The starting design is an antibody Fv that sits across a largely acidic helix of an odorant-binding protein from Anoplophora. All structures and binding outcomes described here are computed predictions, not measurements.

Target: MKFLVVLACFIVLSSSLDQDFKEKFMQQMEEYGTKCIDEVHATDADIAELVAHKVPPTSHEAKCLIFCIHKSFKMMTEDGNPNTEGVLQLMAPLKETDSDIYEKFLKIAEKCSNSLEKDDDHCVTASNWAACGINEAKAMGMPDDLFQM

Starting design: VH: QVQLQQSGPGLVKPSQTLSLTCGISGDSGRVIITYDNWLRQSPSRGLEWLGRTLFNGSVTNDYAVSMKSRITINPDTSRNQFSLQLNSVTPEDTAVYYCARLARIFSENKWTLFAVWGRGTLVTVSS VL: QSVLTQPPSASGTPGQRVTISCSGSSSNTEIGSVNWYQQVPGKPPKLLIYYNDRRPSGVSDRFSGSKSGTSASLAISGLQSEDEADYYCEARDFSLRQNVFGGGTKLTVL

Predicted structure:
Amino acid sequence: MKFLVVLACFIVLSSSLDQDFKEKFMQQMEEYGTKCIDEVHATDADIAELVAHKVPPTSHEAKCLIFCIHKSFKMMTEDGNPNTEGVLQLMAPLKETDSDIYEKFLKIAEKCSNSLEKDDDHCVTASNWAACGINEAKAMGMPDDLFQM
Amino acid sequence: QVQLQQSGPGLVKPSQTLSLTCGISGDSGRVIITYDNWLRQSPSRGLEWLGRTLFNGSVTNDYAVSMKSRITINPDTSRNQFSLQLNSVTPEDTAVYYCARLARIFSENKWTLFAVWGRGTLVTVSS
Amino acid sequence: QSVLTQPPSASGTPGQRVTISCSGSSSNTEIGSVNWYQQVPGKPPKLLIYYNDRRPSGVSDRFSGSKSGTSASLAISGLQSEDEADYYCEARDFSLRQNVFGGGTKLTVL
Repeated sequence: MKFLVVLACFIVLSSSLDQDFKEKFMQQMEEYGTKCIDEVHATDADIAELVAHKVPPTSHEAKCLIFCIHKSFKMMTEDGNPNTEGVLQLMAPLKETDSDIYEKFLKIAEKCSNSLEKDDDHCVTASNWAACGINEAKAMGMPDDLFQM
Repeated sequence: QVQLQQSGPGLVKPSQTLSLTCGISGDSGRVIITYDNWLRQSPSRGLEWLGRTLFNGSVTNDYAVSMKSRITINPDTSRNQFSLQLNSVTPEDTAVYYCARLARIFSENKWTLFAVWGRGTLVTVSS
Repeated sequence: QSVLTQPPSASGTPGQRVTISCSGSSSNTEIGSVNWYQQVPGKPPKLLIYYNDRRPSGVSDRFSGSKSGTSASLAISGLQSEDEADYYCEARDFSLRQNVFGGGTKLTVL
């Protein structure tokens, strides 16, 4: 469950995060993930690549799935740009409940947004941004259960 | 598949503690998270969520705001059970009590929700 | 008073389409998922719709769900006598940090 949301928030079913924040995120992910799978015509193979934690994925549909989900969460704009206000709004509840993780997410989002190599294809841009977020979270030693779901 | 079996007394005196147990049998398969709930139903209040216990690295319990001062839900993983304790009961606590397991599943590239309810236990609070 | 508001009753004739509304708020139905339960008299509730609009295996495609803003709707097409039951909506309220149910709608098939 970490394949599409790792970049902006790393909000997986971690035991260390506030349960209501995870519940809300998971409900939204279930809605947006289903809608986006239909929208980009992702196949079972495309989804399986992401479930296997291959980010960036090789399939274009899988990259577009990442873009569609980031847009749905308002973490990226339609023009393929990171949306800082959207990320801050999504993460805001963690400021009070999980301040250490909140600060790490903000640092990752800033770093990956500043170093983002944009592509004319927004699906590629979104895939690259997600890959950066995963790599930076690992480099910061964030809990493994943020990635394993 | 998964079945829930409820046990506990059907008659409780006012001011005492209502105790019910829900046993879980069968295999839920590969789940992301499981929620074990207690609910009750009466003509005056309809269907009412009382609280739940869940495990996601650690046990987390949450309770309805109206019940927090009187309720405890306890998981017992060694017996594959979870229990309800409701303290200081009054006749207004008379209801059919249900346990229910809900599970979030990601399988065949789909998010699904599995839900199984116990058959219910009528609990009467009377002197 | 129920956090989620449903009409107390609904009715239709066989073959008709009936809808049942569920009105919530920004802290529950708008930001979260809505589930629907069917309860036949004498039996426990049965999950009918989950995640706003999805059906569990074994539930007829005559049942459908939708959500717009804070309002959710259950639709029953091709109404049949066995559809006569109580129907409940459910959501998580993220401000109260608890699950909430509607008051229920008694559907009568005329």

Binder residues are marked HC (heavy chain) or LC (light chain), and unmarked residues are the target's. Numbering is sequential along each chain.

At one end of the helix, LC R92 and LC R97 form salt bridges with D20, while LC F94 lies against D20, E23 and K24. HC R52 pairs with E23, and HC R104 with both E23 and E30. Further along, HC CDR3 covers G33 and reaches D44 and I47.

With HC F106V + HC W111F + LC R54Q, computed binding goes down sharply. In the starting design, HC F106 touches M1 and I47, HC W111 covers F3, E30 and G33, and LC R54 rests on T34. The variant has no reliable placement. Shrinking two aromatics probably costs nonpolar contact, though no replacement is isolated.

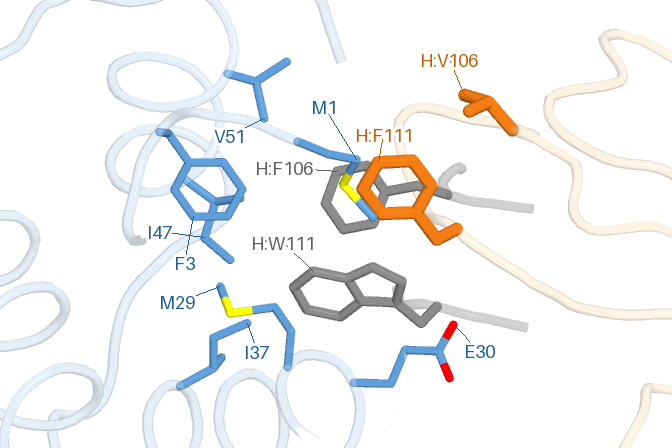
HC W111F and HC F106V laid onto the earlier pose near M1, F3, E30 and I47, with old side chains gray, new ones orange and target residues blue. Dashes in these pictures mark polar contacts in a single prediction; the discussion ignores those that don't recur across predictions.

HC Y35F + HC L54I + LC Y51D sends computed binding far down and leaves the pose uncertain. It removes the hydrogen bonds from HC Y35 to E23 and LC Y51 to E30, and reshapes the side chain against Q19. An aspartate beside E30 may also be repelled.

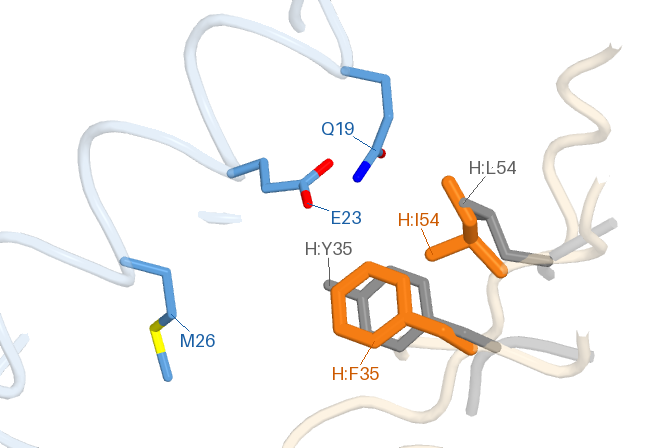
HC Y35F and HC L54I with Q19, E23 and M26.

For LC E30L + LC F94W, computed binding goes down steeply. LC E30 has no steady target contact to lose, whereas LC F94, in CDR3, lies directly on the helix. That makes the bulkier tryptophan the likelier cause, but there is no dependable pose to inspect.

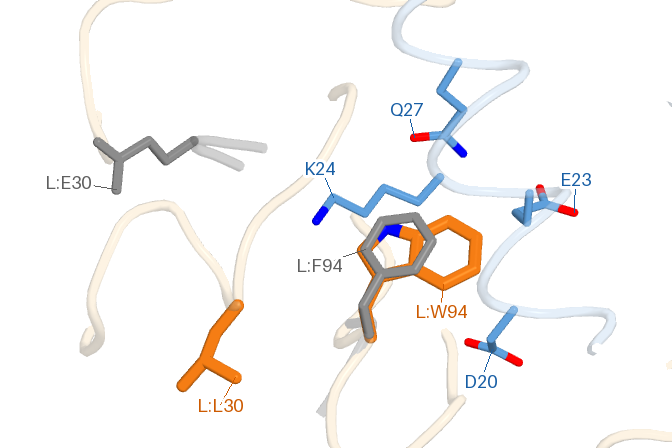
LC F94W and LC E30L laid onto the earlier pose beside D20, E23, K24 and Q27.

The variant LC R54F + LC F94W also takes computed binding far down. It alters the contact with T34 along with the ring over D20, E23 and K24, and cannot be placed with confidence. The starting design remains the running best.

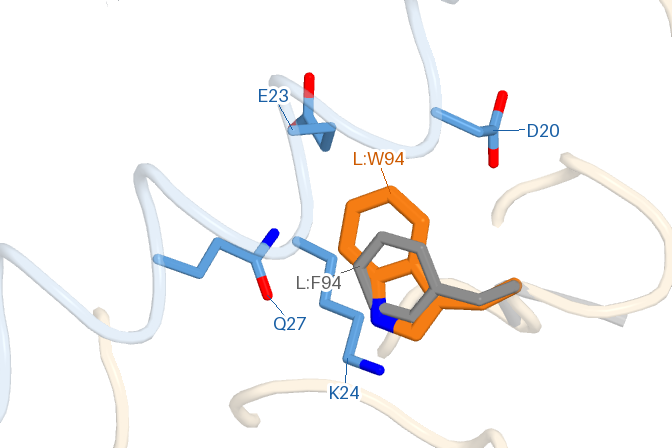
LC F94W laid onto the earlier pose near D20, E23, K24 and Q27.

With LC S33N, computed binding goes up. The CDR1 serine makes a backbone hydrogen bond to Q27. Asparagine keeps it, adds a hydrogen bond to the backbone of Q27 and rests against that residue, plausibly because its amide reaches further than a hydroxyl. This becomes the running best.

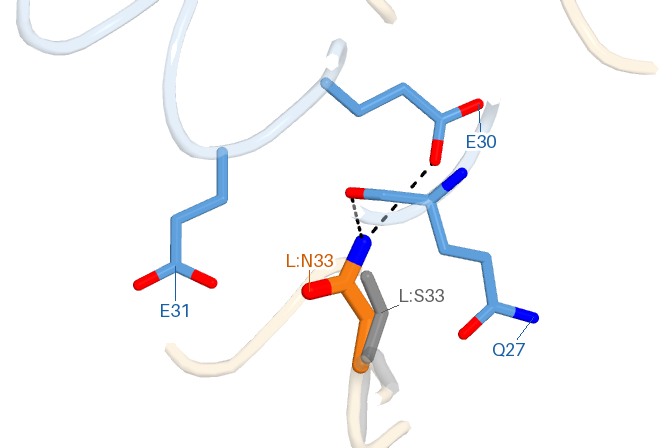
LC S33N with Q27, E30 and E31.

HC F106W + LC I31D moves computed binding up. In the running best, HC F106 touches only I47, while the larger tryptophan reaches M1 too. LC D31 preserves the isoleucine's contact with K24 and adds a salt bridge to it, plus a backbone hydrogen bond to Q28. Broader nonpolar coverage and charge pairing could each contribute, and both replacements carry forward.

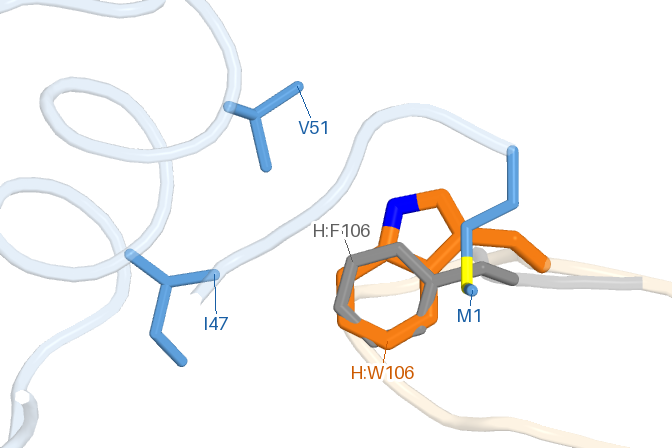
HC F106W with M1, I47 and V51.

On its own, LC F94W drives computed binding far down. The phenylalanine now lies among E23, K24 and Q27, and with tryptophan no clear pose emerges. This replacement is therefore enough to cause a large loss, perhaps because the fused ring fits this surface less well.

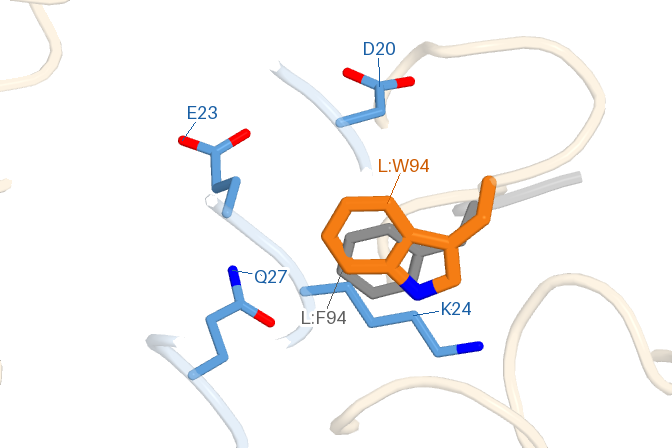
LC F94W with D20, E23, K24 and Q27.

Under HC K110R + LC R54F + LC F94W, computed binding goes down. Here a pose holds: LC W94 contacts D20, E23, K24 and Q27, LC F54 extends the T34 contact to E31 and K35, and HC R110 grazes T34. However, HC R104 loses its salt bridge to E23, LC D31 its hydrogen bond to Q28, and HC W111 its contact with M29. The added packing apparently does not repay these losses.

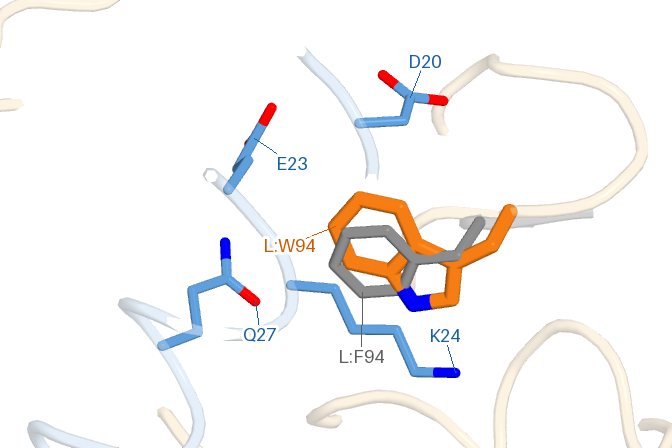
LC F94W beside D20, E23, K24 and Q27.

HC L102K leaves computed binding about unchanged. Neither side chain at this CDR3 position makes steady contact with the target, so the new charge seems to find no partner there. HC W111 gains a contact with F3, but the replacement is not kept.

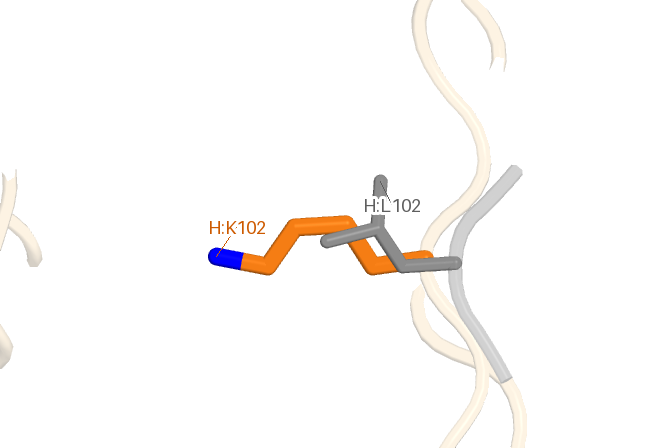
HC L102K, with no target residue near enough to draw.

With HC N109S + LC D93L + LC F94I, computed binding goes down a long way, and the placement becomes unreliable. Beforehand, HC N109 hydrogen-bonds to D44 and touches I47, LC D93 only brushes D20, and LC F94 covers E23, K24 and Q27. Serine may fall short of D44, and branched isoleucine may substitute poorly for a flat ring.

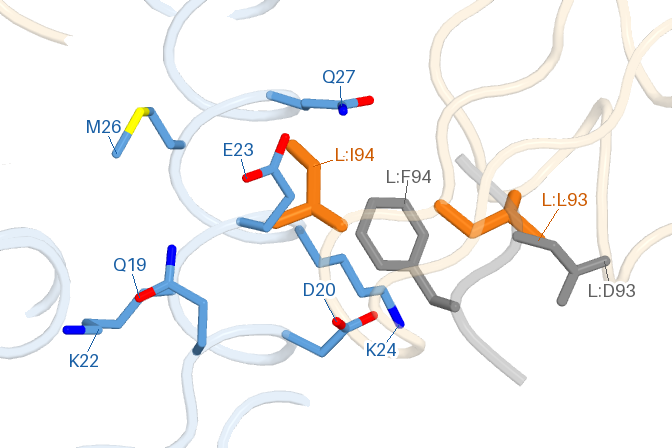
LC F94I and LC D93L laid onto the earlier pose near D20, E23, K24 and Q27.

HC Y35K + HC W106L + HC W111M brings computed binding down heavily. It takes aromatic rings away from E23, from M1 and I47, and from M29, E30 and G33, respectively. Lysine could in principle pair with E23, but no trustworthy pose shows it doing so, and lost packing is a plausible explanation.

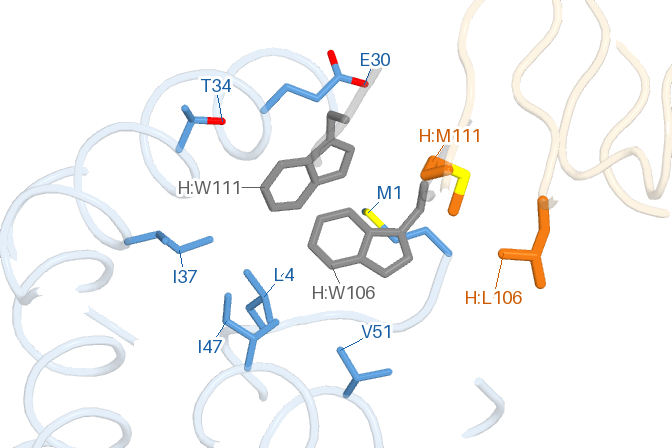
HC W111M and HC W106L laid onto the earlier pose near M1, E30, I37 and I47.

For LC N52Y, computed binding goes far down. This CDR2 asparagine only skims E31, so its contacts do not explain so large a loss. Tyrosine may be too bulky, though the variant gives no firm pose to check.

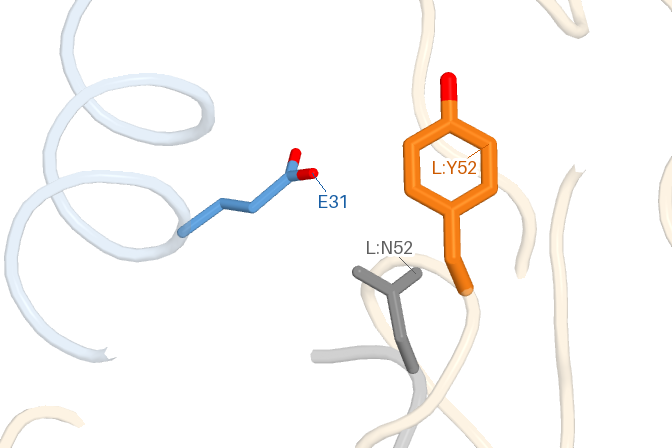
LC N52Y beside E31.

The variant HC K110R + LC N33S + LC Y51L takes computed binding up. HC R110 forms a salt bridge with D38, where lysine had no steady contact. LC L51 gives up the tyrosine's hydrogen bond to E30 but lies against E30 and E31, and the restored LC S33 keeps just the backbone bond to Q27. Elsewhere, LC N52 gains a hydrogen bond to E31 and LC R97 regains its bridge to D20. The new polar pairs may outweigh those lost, though no one replacement can be credited. All three enter the running best.

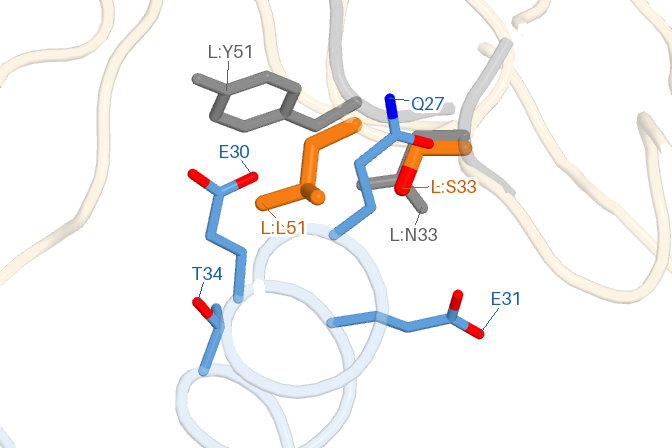
LC N33S and LC Y51L with Q27, E30, E31 and T34.

With LC D31Y + LC F94W + LC R97N, computed binding goes down sharply, and no convincing pose remains. Besides introducing the tryptophan already seen to be unfavorable, the variant removes the charges that pair LC D31 with K24 and LC R97 with D18 and D20. Their separate costs are unknown.

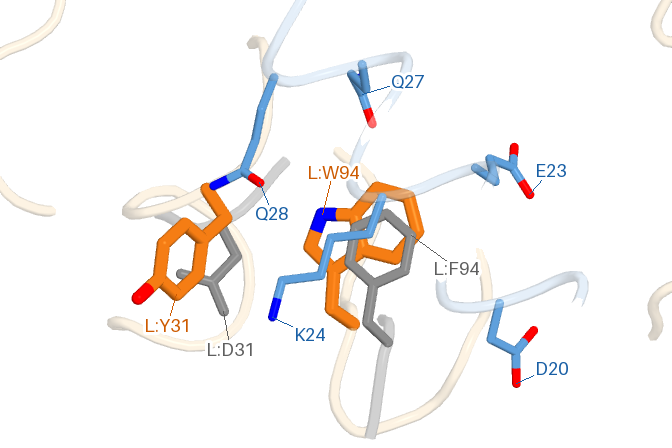
LC F94W and LC D31Y with D20, E23, K24, Q27 and Q28.

LC F94Y pushes computed binding far down. Tyrosine keeps the contacts with D20 and K24 but loses E23 and Q27. Although a few LC contacts appear elsewhere, HC R104 loses E23 and M26, and HC R110 loses its bridge to D38. One added hydroxyl seems to shift how the whole Fv sits.

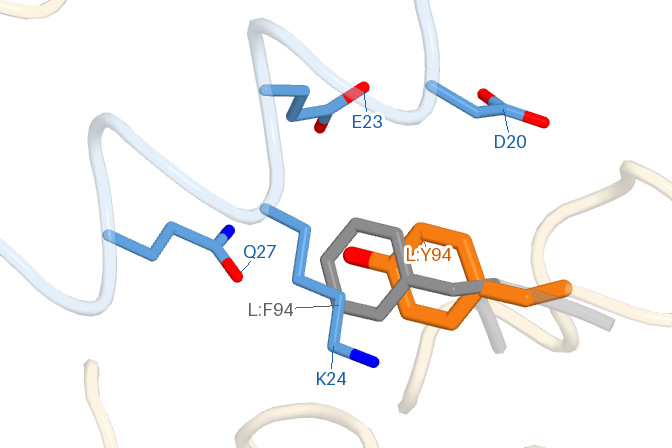
LC F94Y with D20, E23, K24 and Q27.

The best design overall is the start with HC F106W + HC K110R + LC I31D + LC Y51L. Its computed binding is far above that of the starting design, and its interface is predicted with moderate confidence.

Final design: VH: QVQLQQSGPGLVKPSQTLSLTCGISGDSGRVIITYDNWLRQSPSRGLEWLGRTLFNGSVTNDYAVSMKSRITINPDTSRNQFSLQLNSVTPEDTAVYYCARLARIWSENRWTLFAVWGRGTLVTVSS VL: QSVLTQPPSASGTPGQRVTISCSGSSSNTEDGSVNWYQQVPGKPPKLLIYLNDRRPSGVSDRFSGSKSGTSASLAISGLQSEDEADYYCEARDFSLRQNVFGGGTKLTVL

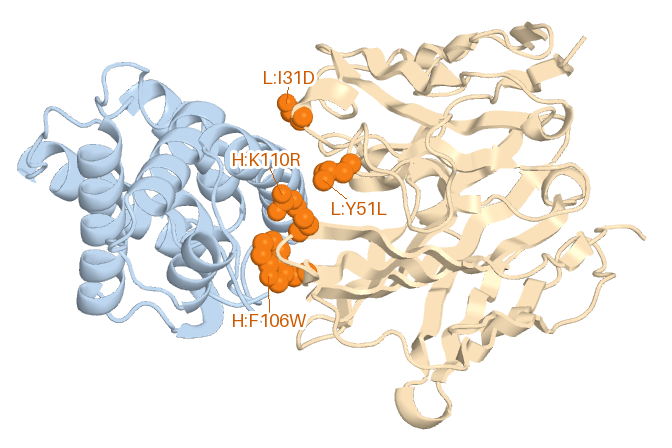
The final complex, with the target pale blue, the binder pale orange and side chains that differ from the start as orange spheres.

The predictions favor a binder that matches the charges along this helix. Positive side chains meet the acids: LC R92 and LC R97 at D20, HC R52 and HC R104 at E23, HC R104 also at E30, LC K67 at E31, and HC R110 and LC R54 at D38. The basic K24 is met by an acid, LC D31.

Between these pairs, the favored packing comes from phenylalanine at LC 94, leucine at LC 51, and tryptophans at HC 106 and HC 111, though the last three are tested only in combinations. At LC 33, asparagine raises computed binding alone, while serine serves in the best design.

The clearest things to avoid are tryptophan or tyrosine at LC 94 and tyrosine at LC 52, each strongly disfavored by itself. Combined variants also argue against shrinking the HC CDR3 aromatics, placing an acid beside E30, or removing established salt bridges.